# Editing a minibinder against a bacterial HTH cro/C1-type domain

A glutamate on a helix of the target, a bacterial HTH cro/C1-type domain-containing protein, is ringed by aromatic and basic side chains of the starting 86-residue minibinder. Every structure and binding outcome here comes from prediction, and none is measured.

Target sequence: MTREIPLDTPGEILAEEWLGPMGITQYALAKAIDVPARRINEIVQGKRAITADTAVRLGAFFGVDPQSWMNLQTHYDTEQAREKLGDRLIQIRRNGVANESIASLR

Starting binder: METLKEIAERFLESVKENPDPLEAIKDYYAVRYKTKKLIKEGKISKDLFYLLFGGIFYPSSSDEEADNKWRNEMVKRSEKFIKLIQ

In silico complex, binder last:
Amino acid sequence: MTREIPLDTPGEILAEEWLGPMGITQYALAKAIDVPARRINEIVQGKRAITADTAVRLGAFFGVDPQSWMNLQTHYDTEQAREKLGDRLIQIRRNGVANESIASLR
Amino acid sequence: METLKEIAERFLESVKENPDPLEAIKDYYAVRYKTKKLIKEGKISKDLFYLLFGGIFYPSSSDEEADNKWRNEMVKRSEKFIKLIQ
């Protein structure tokens, strides 16, 4: 059983830490950064990733480095992939480099 | 069951001890989760969530000065948060 603390999506973080405290609606944000409202809605609902294009637009709007949004998205995507692969990663590591396989080649 | 205070203290220590702010991200999610749960249950105010997390974000650069500014601010917010939830 791998029950763990749920990982919030970058969209949830956007809504809860930025939009909520600043009183900005999803519609107002979409209009301000010149994207379809559906894009913002899907990001907030966790149905759509924050792409580099969106990250740059958000960075300009909020006055933050776009890389901050990309770091959140990258962390989320990486952790989702780890969860999906699960114990398969143990076997992949065993097949990997820098262990017996490399030593035996010498 | 781990209390919000215990989780927040662990986050505070992670922020203090790690040169890379991204190393605290696991505890960041843990504090988010517990705080949101207690807000939903009516046990703490949403203002406390905003005090800790509102409008502050992990620095993305390798600029040590920017990372230190973020760390100092997050430490201050975390200490205040912990005092208010006691």
């Amino acid at each position: 059983m791998t029950r763990e603390i749920p990982l919030d999506t970058p969209g949830e973080i956007l809504a809860e830490e930025w939009l909520g405290p600043m009183g900005i609606t999803q519609y107002a944000l979409a209009k301000a950064i010149d994207v379809p409202a559906r894009r913002i809605n899907e990001i907030v609902q966790g149905k759509r990733a924050i792409t580099a294009d969106t990250a740059v637009r958000l960075g300009a709007f909020f006055g933050v480095d776009p890389q901050s949004w990309m770091n959140l998205q990258t962390h989320y995507d990486t952790e989702q992939a780890r969860e999906k692969l699960g114990d398969r990663l143990i076997q992949i590591r065993r097949n990997g480099v820098a262990n017996e396989s490399i030593a035996s080649l010498r | 069951m781990e209390t919000l205070k215990e989780i927040a203290e662990r986050f505070l220590e992670s922020v203090k001890e790690n040169p890379d702010p991204l190393e605290a991200i696991k505890d960041y999610y843990a504090v988010r989760y517990k705080t949101k749960k207690l807000i939903k249950e009516g046990k703490i105010s949403k203002d406390l969530f905003y005090l800790l997390f509102g409008g502050i974000f992990y620095p993305s650069s390798s600029d040590e000065e920017a990372d230190n500014k973020w760390r100092n601010e997050m430490v201050k917010r975390s200490e205040k948060f912990i005092k208010l939830i006691q």

That glutamate is E17, which forms an acidic patch with the target's E16 and D8. Binder helices 2 and 3 meet this patch, helix 2 also reaches target L7, I13 and H75, and the loop after helix 3 lies near target W18 and S68. Each round edits the reference, the best binder so far.

## Round 1: Y50L/F53L/F57L

Three binder aromatics become leucine: Y50 and F53 in helix 3, resting on target P21 and E17 respectively, and loop residue F57, against target W18, S68 and W69. The variant ties with the reference in silico and is not kept. Each leucine retains its predecessor's partners, suggesting that a branched hydrocarbon can supply much of this packing.

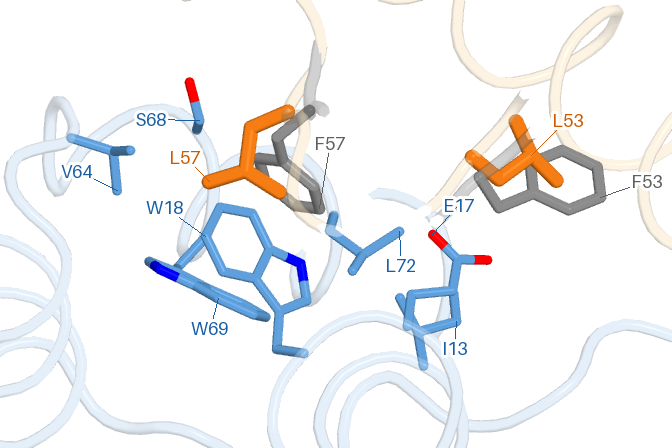
F57L and F53L near target E17, W18, S68 and W69, with old side chains gray, new ones orange and target residues blue. Here and below, any dashes link polar atoms that lie close in one sampled model; a bond that most other predictions lack is treated as absent in the text.

## Round 2: L22S/R32D

In binder helix 2, L22 touches target N71, while R32 forms salt bridges with target D8, E16 and E17. The pair is computed to be strongly unfavorable, and no reliable bound arrangement emerges. Aspartate puts negative charge among carboxylates, so repulsion is a likely cause, though L22S may contribute.

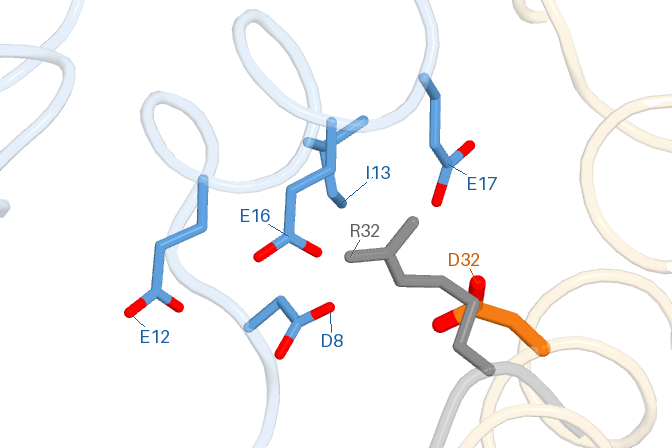
R32D beside target D8, E16 and E17.

## Round 3: Y28R/R32Q/F49Y

Binder Y28, in helix 2, lies against target I13 and hydrogen-bonds to E17. R32 bridges the acidic patch, and F49 in helix 3 covers E16 and E17. This combination underperforms in silico. R28 forms a salt bridge and Y49 a hydrogen bond with E17, but Q32 manages only a hydrogen bond to D8. A positive charge at 28 may be a poor substitute for one at 32, although these edits cannot be separated.

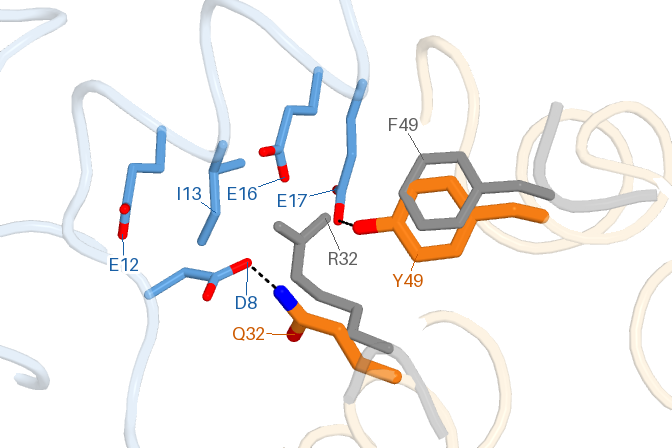
R32Q and F49Y near target D8, E16 and E17.

## Round 4: R32E/F49Y/G55A

Alongside edits to R32 and F49 at the target's acidic patch, alanine replaces binder loop residue G55, whose backbone hydrogen-bonds to that of target E17. The variant underperforms badly in silico, and its placement on the target is uncertain. Charge repulsion is again plausible, and alanine might also restrict the loop's conformation.

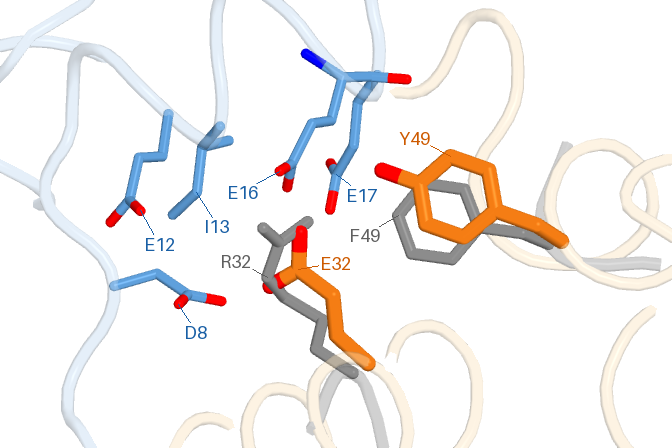
R32E and F49Y laid onto the reference pose, near target D8, E16 and E17.

## Round 5: F53I

Binder F53 rests against target E17 from helix 3. Isoleucine here is computed to be unfavorable. It still meets E17, and new polar contacts appear elsewhere, so contacts explain little. Since leucine is tolerated in round 1, isoleucine's branching next to the backbone may suit the helix or the site less well.

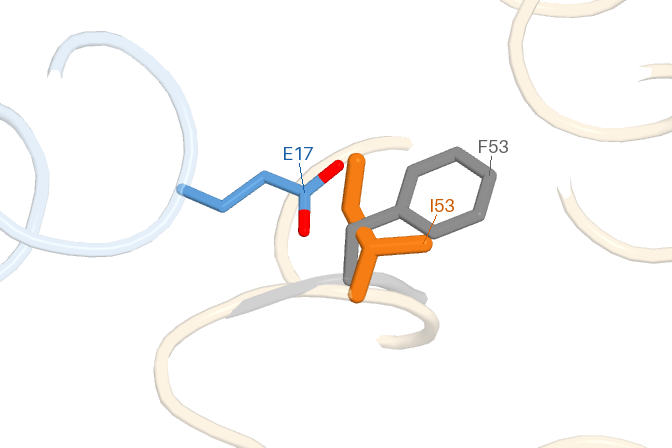
F53I beside target E17.

## Round 6: Y58F

Binder loop residue Y58 hydrogen-bonds to target S68 through its backbone. Removing its hydroxyl gives a design that outperforms the reference in silico and replaces it. F58 keeps the same backbone bond, leaving the gain without an evident structural cause.

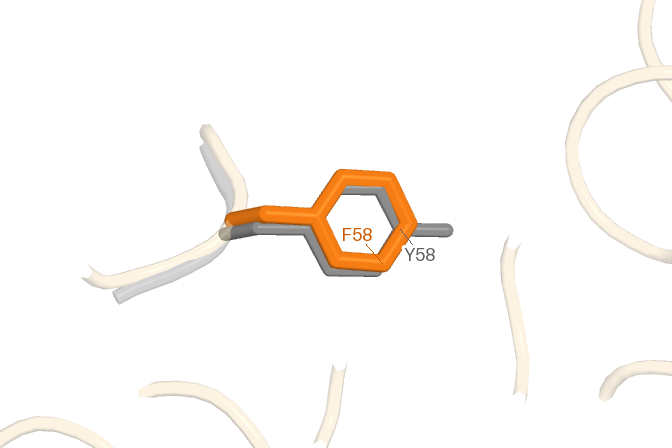
Y58F, with no target residue close enough to be drawn.

## Round 7: F53K/F58S

Binder F53 contacts target E17, and the backbone of F58 bonds to target S68. Replacing both rings is computed to be unfavorable. K53 lies against E17 without forming a salt bridge, and S58 adds a backbone bond to target D65. The binder shifts, however, and G55 loses its bond to E17. The rings may help hold the loop in register.

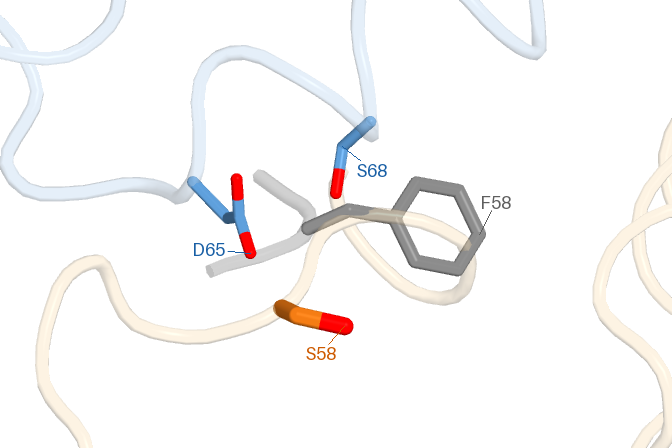
F58S near target D65 and S68, with the old binder laid onto the new pose.

## Round 8: L22I/Y29D/F53M

In the binder, L22 grazes target N71, Y29 sits against L7, I13 and H75 from helix 2, and F53 meets E17. The variant falls far behind, underperforming in silico. M53 retains E17, I22 has no stable partner, and D29 only brushes target R3 and I5. Exchanging a ring for a short acid beside hydrophobic residues is the likeliest cost, though it is not isolated.

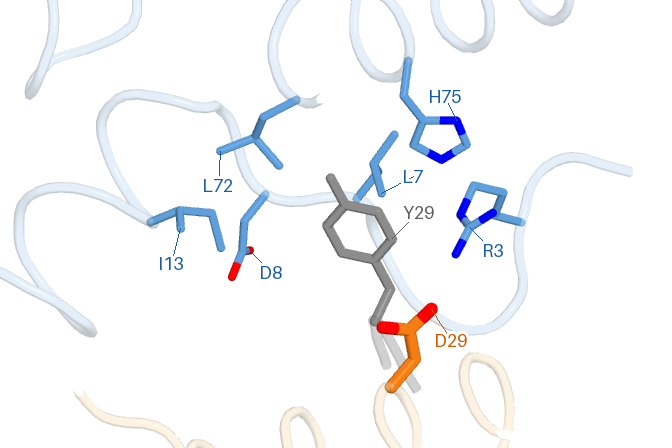
Y29D near target L7, I13 and H75.

## Round 9: K26D

Binder K26, in helix 2, makes no lasting contact with the target. Reversing its charge is computed to be neutral, and the reference stays. D26 just brushes target H75, probably too far from the acidic patch for its charge to matter.

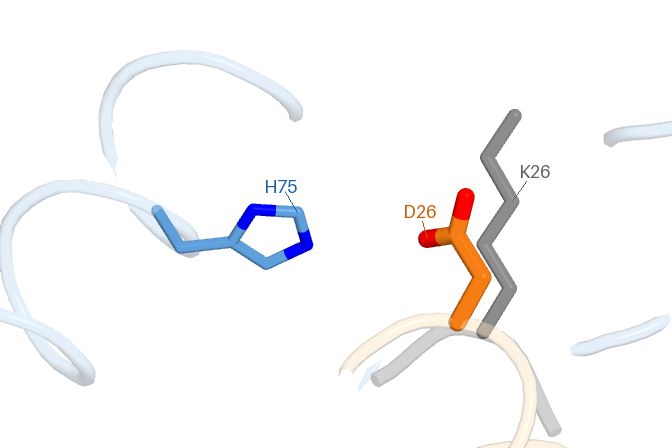
K26D beside target H75.

## Round 10: F53Q

Glutamine replaces the binder's F53 ring over target E17. The edit underperforms in silico. Q53 makes only slight contact with E17, suggesting that a flexible polar side chain covers this spot less well than phenylalanine.

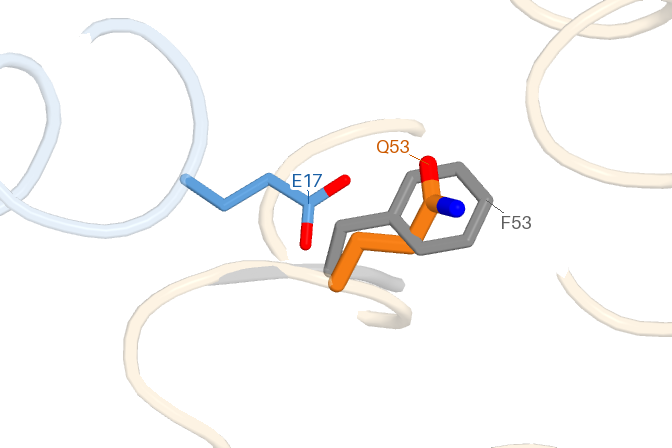
F53Q beside target E17.

## Round 11: I25Q/Y28K/F49R

Binder I25, in helix 2, touches target H75, while Y28 contacts I13 and E17, and F49 contacts E16 and E17. Together the edits are computed to make little difference, and none is kept. K28 and R49 form salt bridges with E17 and E16 respectively, while Q25 only grazes target L72. The added charge pairing may simply offset lost packing.

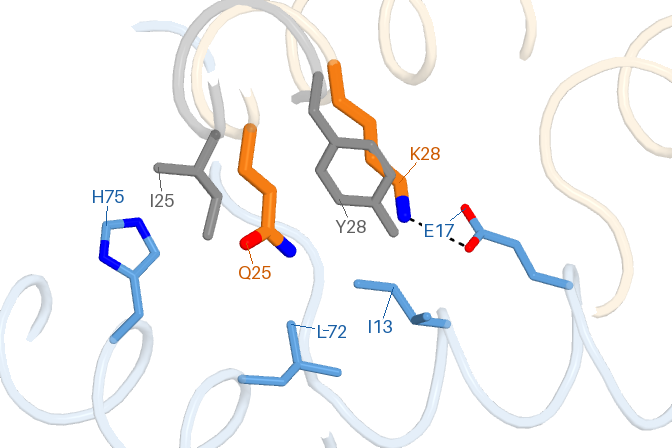
Y28K and I25Q near target I13, E17, L72 and H75.

## Round 12: Y29F/F53G/F57N

Binder Y29 meets target L7, I13 and H75, F53 meets E17, and F57 lies against W18, S68, W69 and L72. The set is computed to be unfavorable. F29 trades I13 for L72, N57 touches target V64 and hydrogen-bonds to S68, and G53 scarcely reaches E17. Losing the side chain at 53 could suffice, given the single edits there.

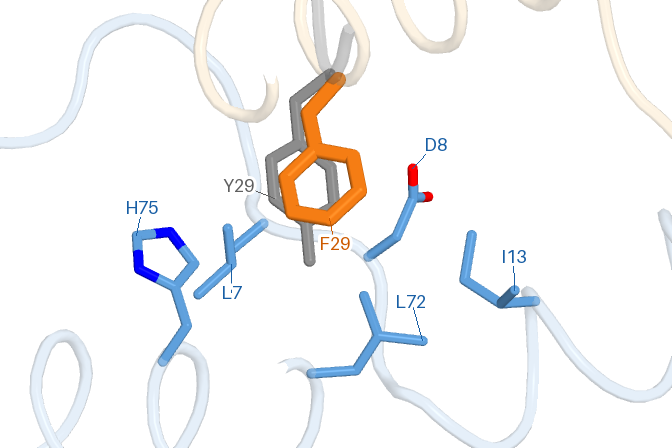
Y29F near target L7, I13, L72 and H75.

## Round 13: F53I

The binder's F53, against target E17, becomes isoleucine again, now with F58 present. As before, it underperforms in silico. I53 makes only marginal contact with E17, and added contacts from binder helix 2 do not compensate. The repeat supports a preference for side-chain shape beyond hydrophobicity alone.

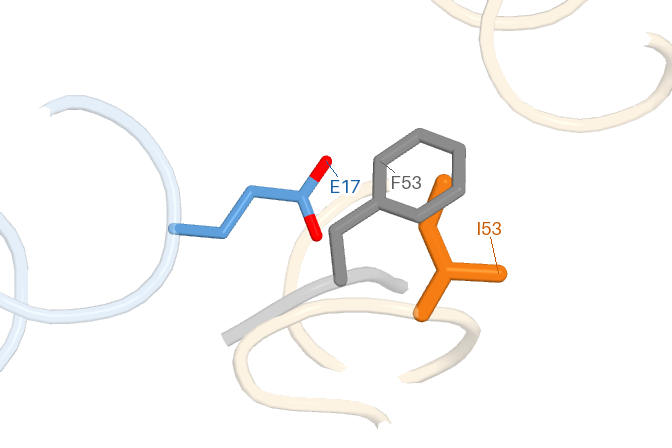
F53I near target E17 in the binder carrying F58.

## Round 14: F57Q/S62T/M74R

Binder F57 rests against target W18, S68, W69 and L72, whereas S62 in the loop and M74 in helix 4 have no stable target partners. The trio is computed to be favorable and becomes the reference. Q57 lies along target V64, D65 and S68 and hydrogen-bonds to the D65 backbone. Binder F58 gives up its backbone bond but settles against S68 and N71. T62 grazes target Q67, and R74 stays clear. A reseated loop may explain the gain, but no edit can be credited alone.

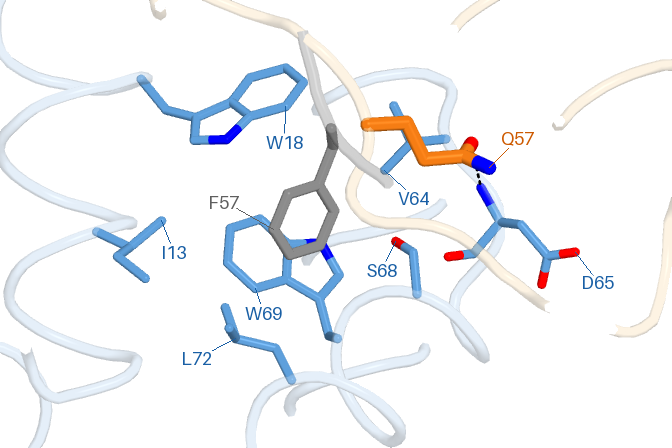
F57Q near target W18, V64, D65 and S68.

## Round 15: R32Y

Tyrosine replaces binder R32, the salt-bridge partner of target D8, E16 and E17. This single edit is computed to be highly unfavorable, leaving no trustworthy model of the complex. Tyrosine offers bulk and a hydroxyl but no positive charge. With rounds 2 to 4, this suggests that the patch needs a cation at this position.

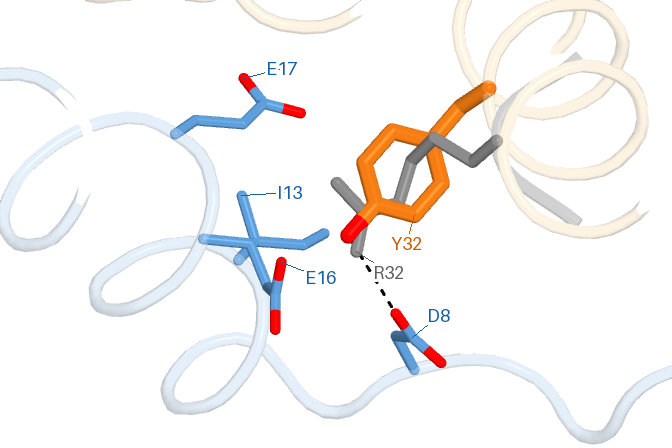
R32Y beside target D8, E16 and E17.

## Round 16: Y29L/Y33H

In binder helix 2, Y29 now contacts target L7 and H75, and Y33 covers I5 and P6. The pair underperforms the reference in silico. H33 preserves its partners, but L29 touches only target D8. Leucine probably cannot span the surface that the ring covers, though histidine may share the cost.

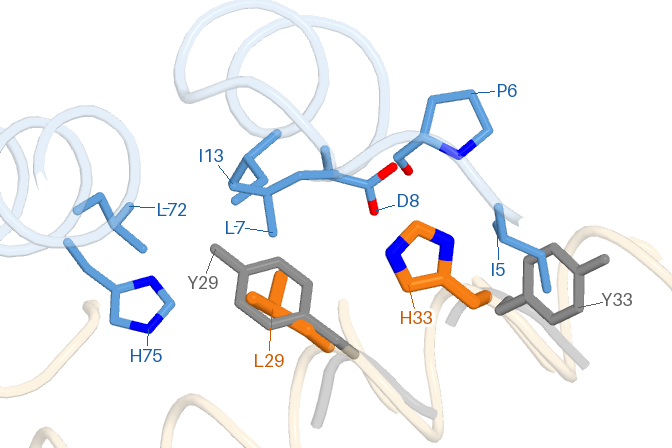
Y29L and Y33H near target I5, P6, L7, D8 and H75.

## Round 17: L22M/A24S

Neither L22 nor A24, both in binder helix 2, holds a steady target contact in the reference. The edited binder outperforms it in silico and is carried forward. M22 reaches target H75, while S24 remains out of contact. Binder F58 also meets H75 and regains its backbone bond to target S68. Methionine's length plausibly improves packing around the histidine, but an indirect effect of serine remains possible.

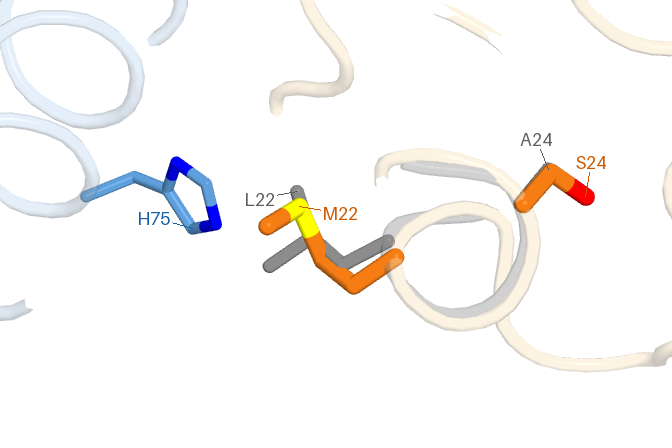
L22M and A24S near target H75.

## Round 18: M22I/I56F/F58L

Binder M22 contacts target H75, loop residue I56 brushes E17 and W18, and F58 lies against N71, L72 and H75. The variant underperforms in silico by a wide margin. I22 loses contact, F56 only grazes W18, and L58 keeps L72 and the S68 bond but leaves N71 and H75. Binder Q57 and P59 lose their hydrogen bonds to target D65 and N71. Thinner packing around H75 may loosen the whole loop.

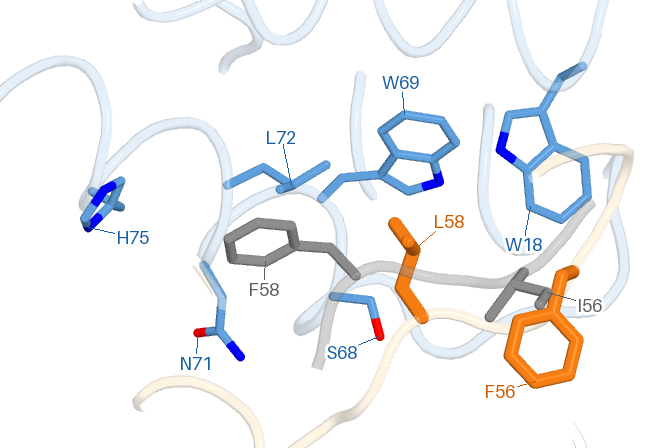
F58L and I56F near target W18, S68, N71, L72 and H75.

## Round 19: Y50F/F53V

In binder helix 3, Y50 covers target G20 and P21, and F53 meets E17. The two edits are computed to be markedly unfavorable. F50 keeps only P21. V53 still touches E17, but binder Y28 and Y29 leave target I13, and F49 leaves E17. Valine branches next to the backbone like isoleucine and may fit poorly for the same reason, although Y50F could contribute.

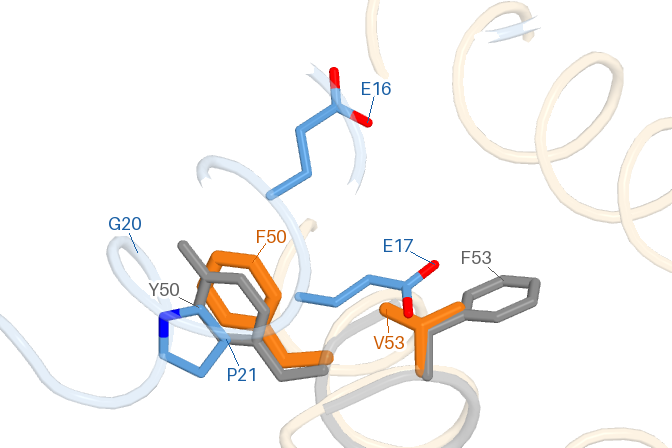
Y50F and F53V near target E17, G20 and P21.

## The resulting binder

The best design comes from round 17 and carries L22M/A24S/F57Q/Y58F/S62T/M74R. It far outperforms the starting binder in silico, and its interface is predicted with confidence.

Final binder: METLKEIAERFLESVKENPDPMESIKDYYAVRYKTKKLIKEGKISKDLFYLLFGGIQFPSSTDEEADNKWRNERVKRSEKFIKLIQ

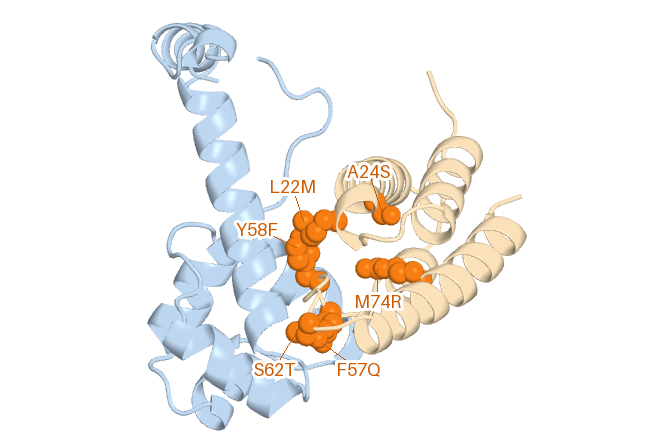
The whole final complex, with the target pale blue, the binder pale orange and side chains that differ from the start as orange spheres.

## What this target wants

The predictions favor arginine at binder position 32, facing target D8, E16 and E17, with K36 alongside. Every variant lacking R32 loses ground, so avoid acidic or neutral replacements. Extra cations at binder positions 28 and 49 bring no net computed gain in the combinations tried.

Around these charges, the models favor broad nonpolar surfaces: binder Y29 against target L7, I13 and H75, and binder F53 against target E17. Leucine appears tolerable at 53, but isoleucine and glutamine are disfavored, as are combinations containing valine, glycine, lysine or methionine there. Binder Y28, Y33, F49 and Y50 complete the packing, with less evidence that each must be aromatic.

In the binder loop, the predictions favor phenylalanine over tyrosine at 58. The best model has F58 and M22 against target H75, Q57 bonded to the backbone of target D65, and G55 bonded to that of target E17. Q57 and M22 arrive with other edits, so their individual value is uncertain. Preserve these backbone bonds, and be wary of shortening the side chains around H75.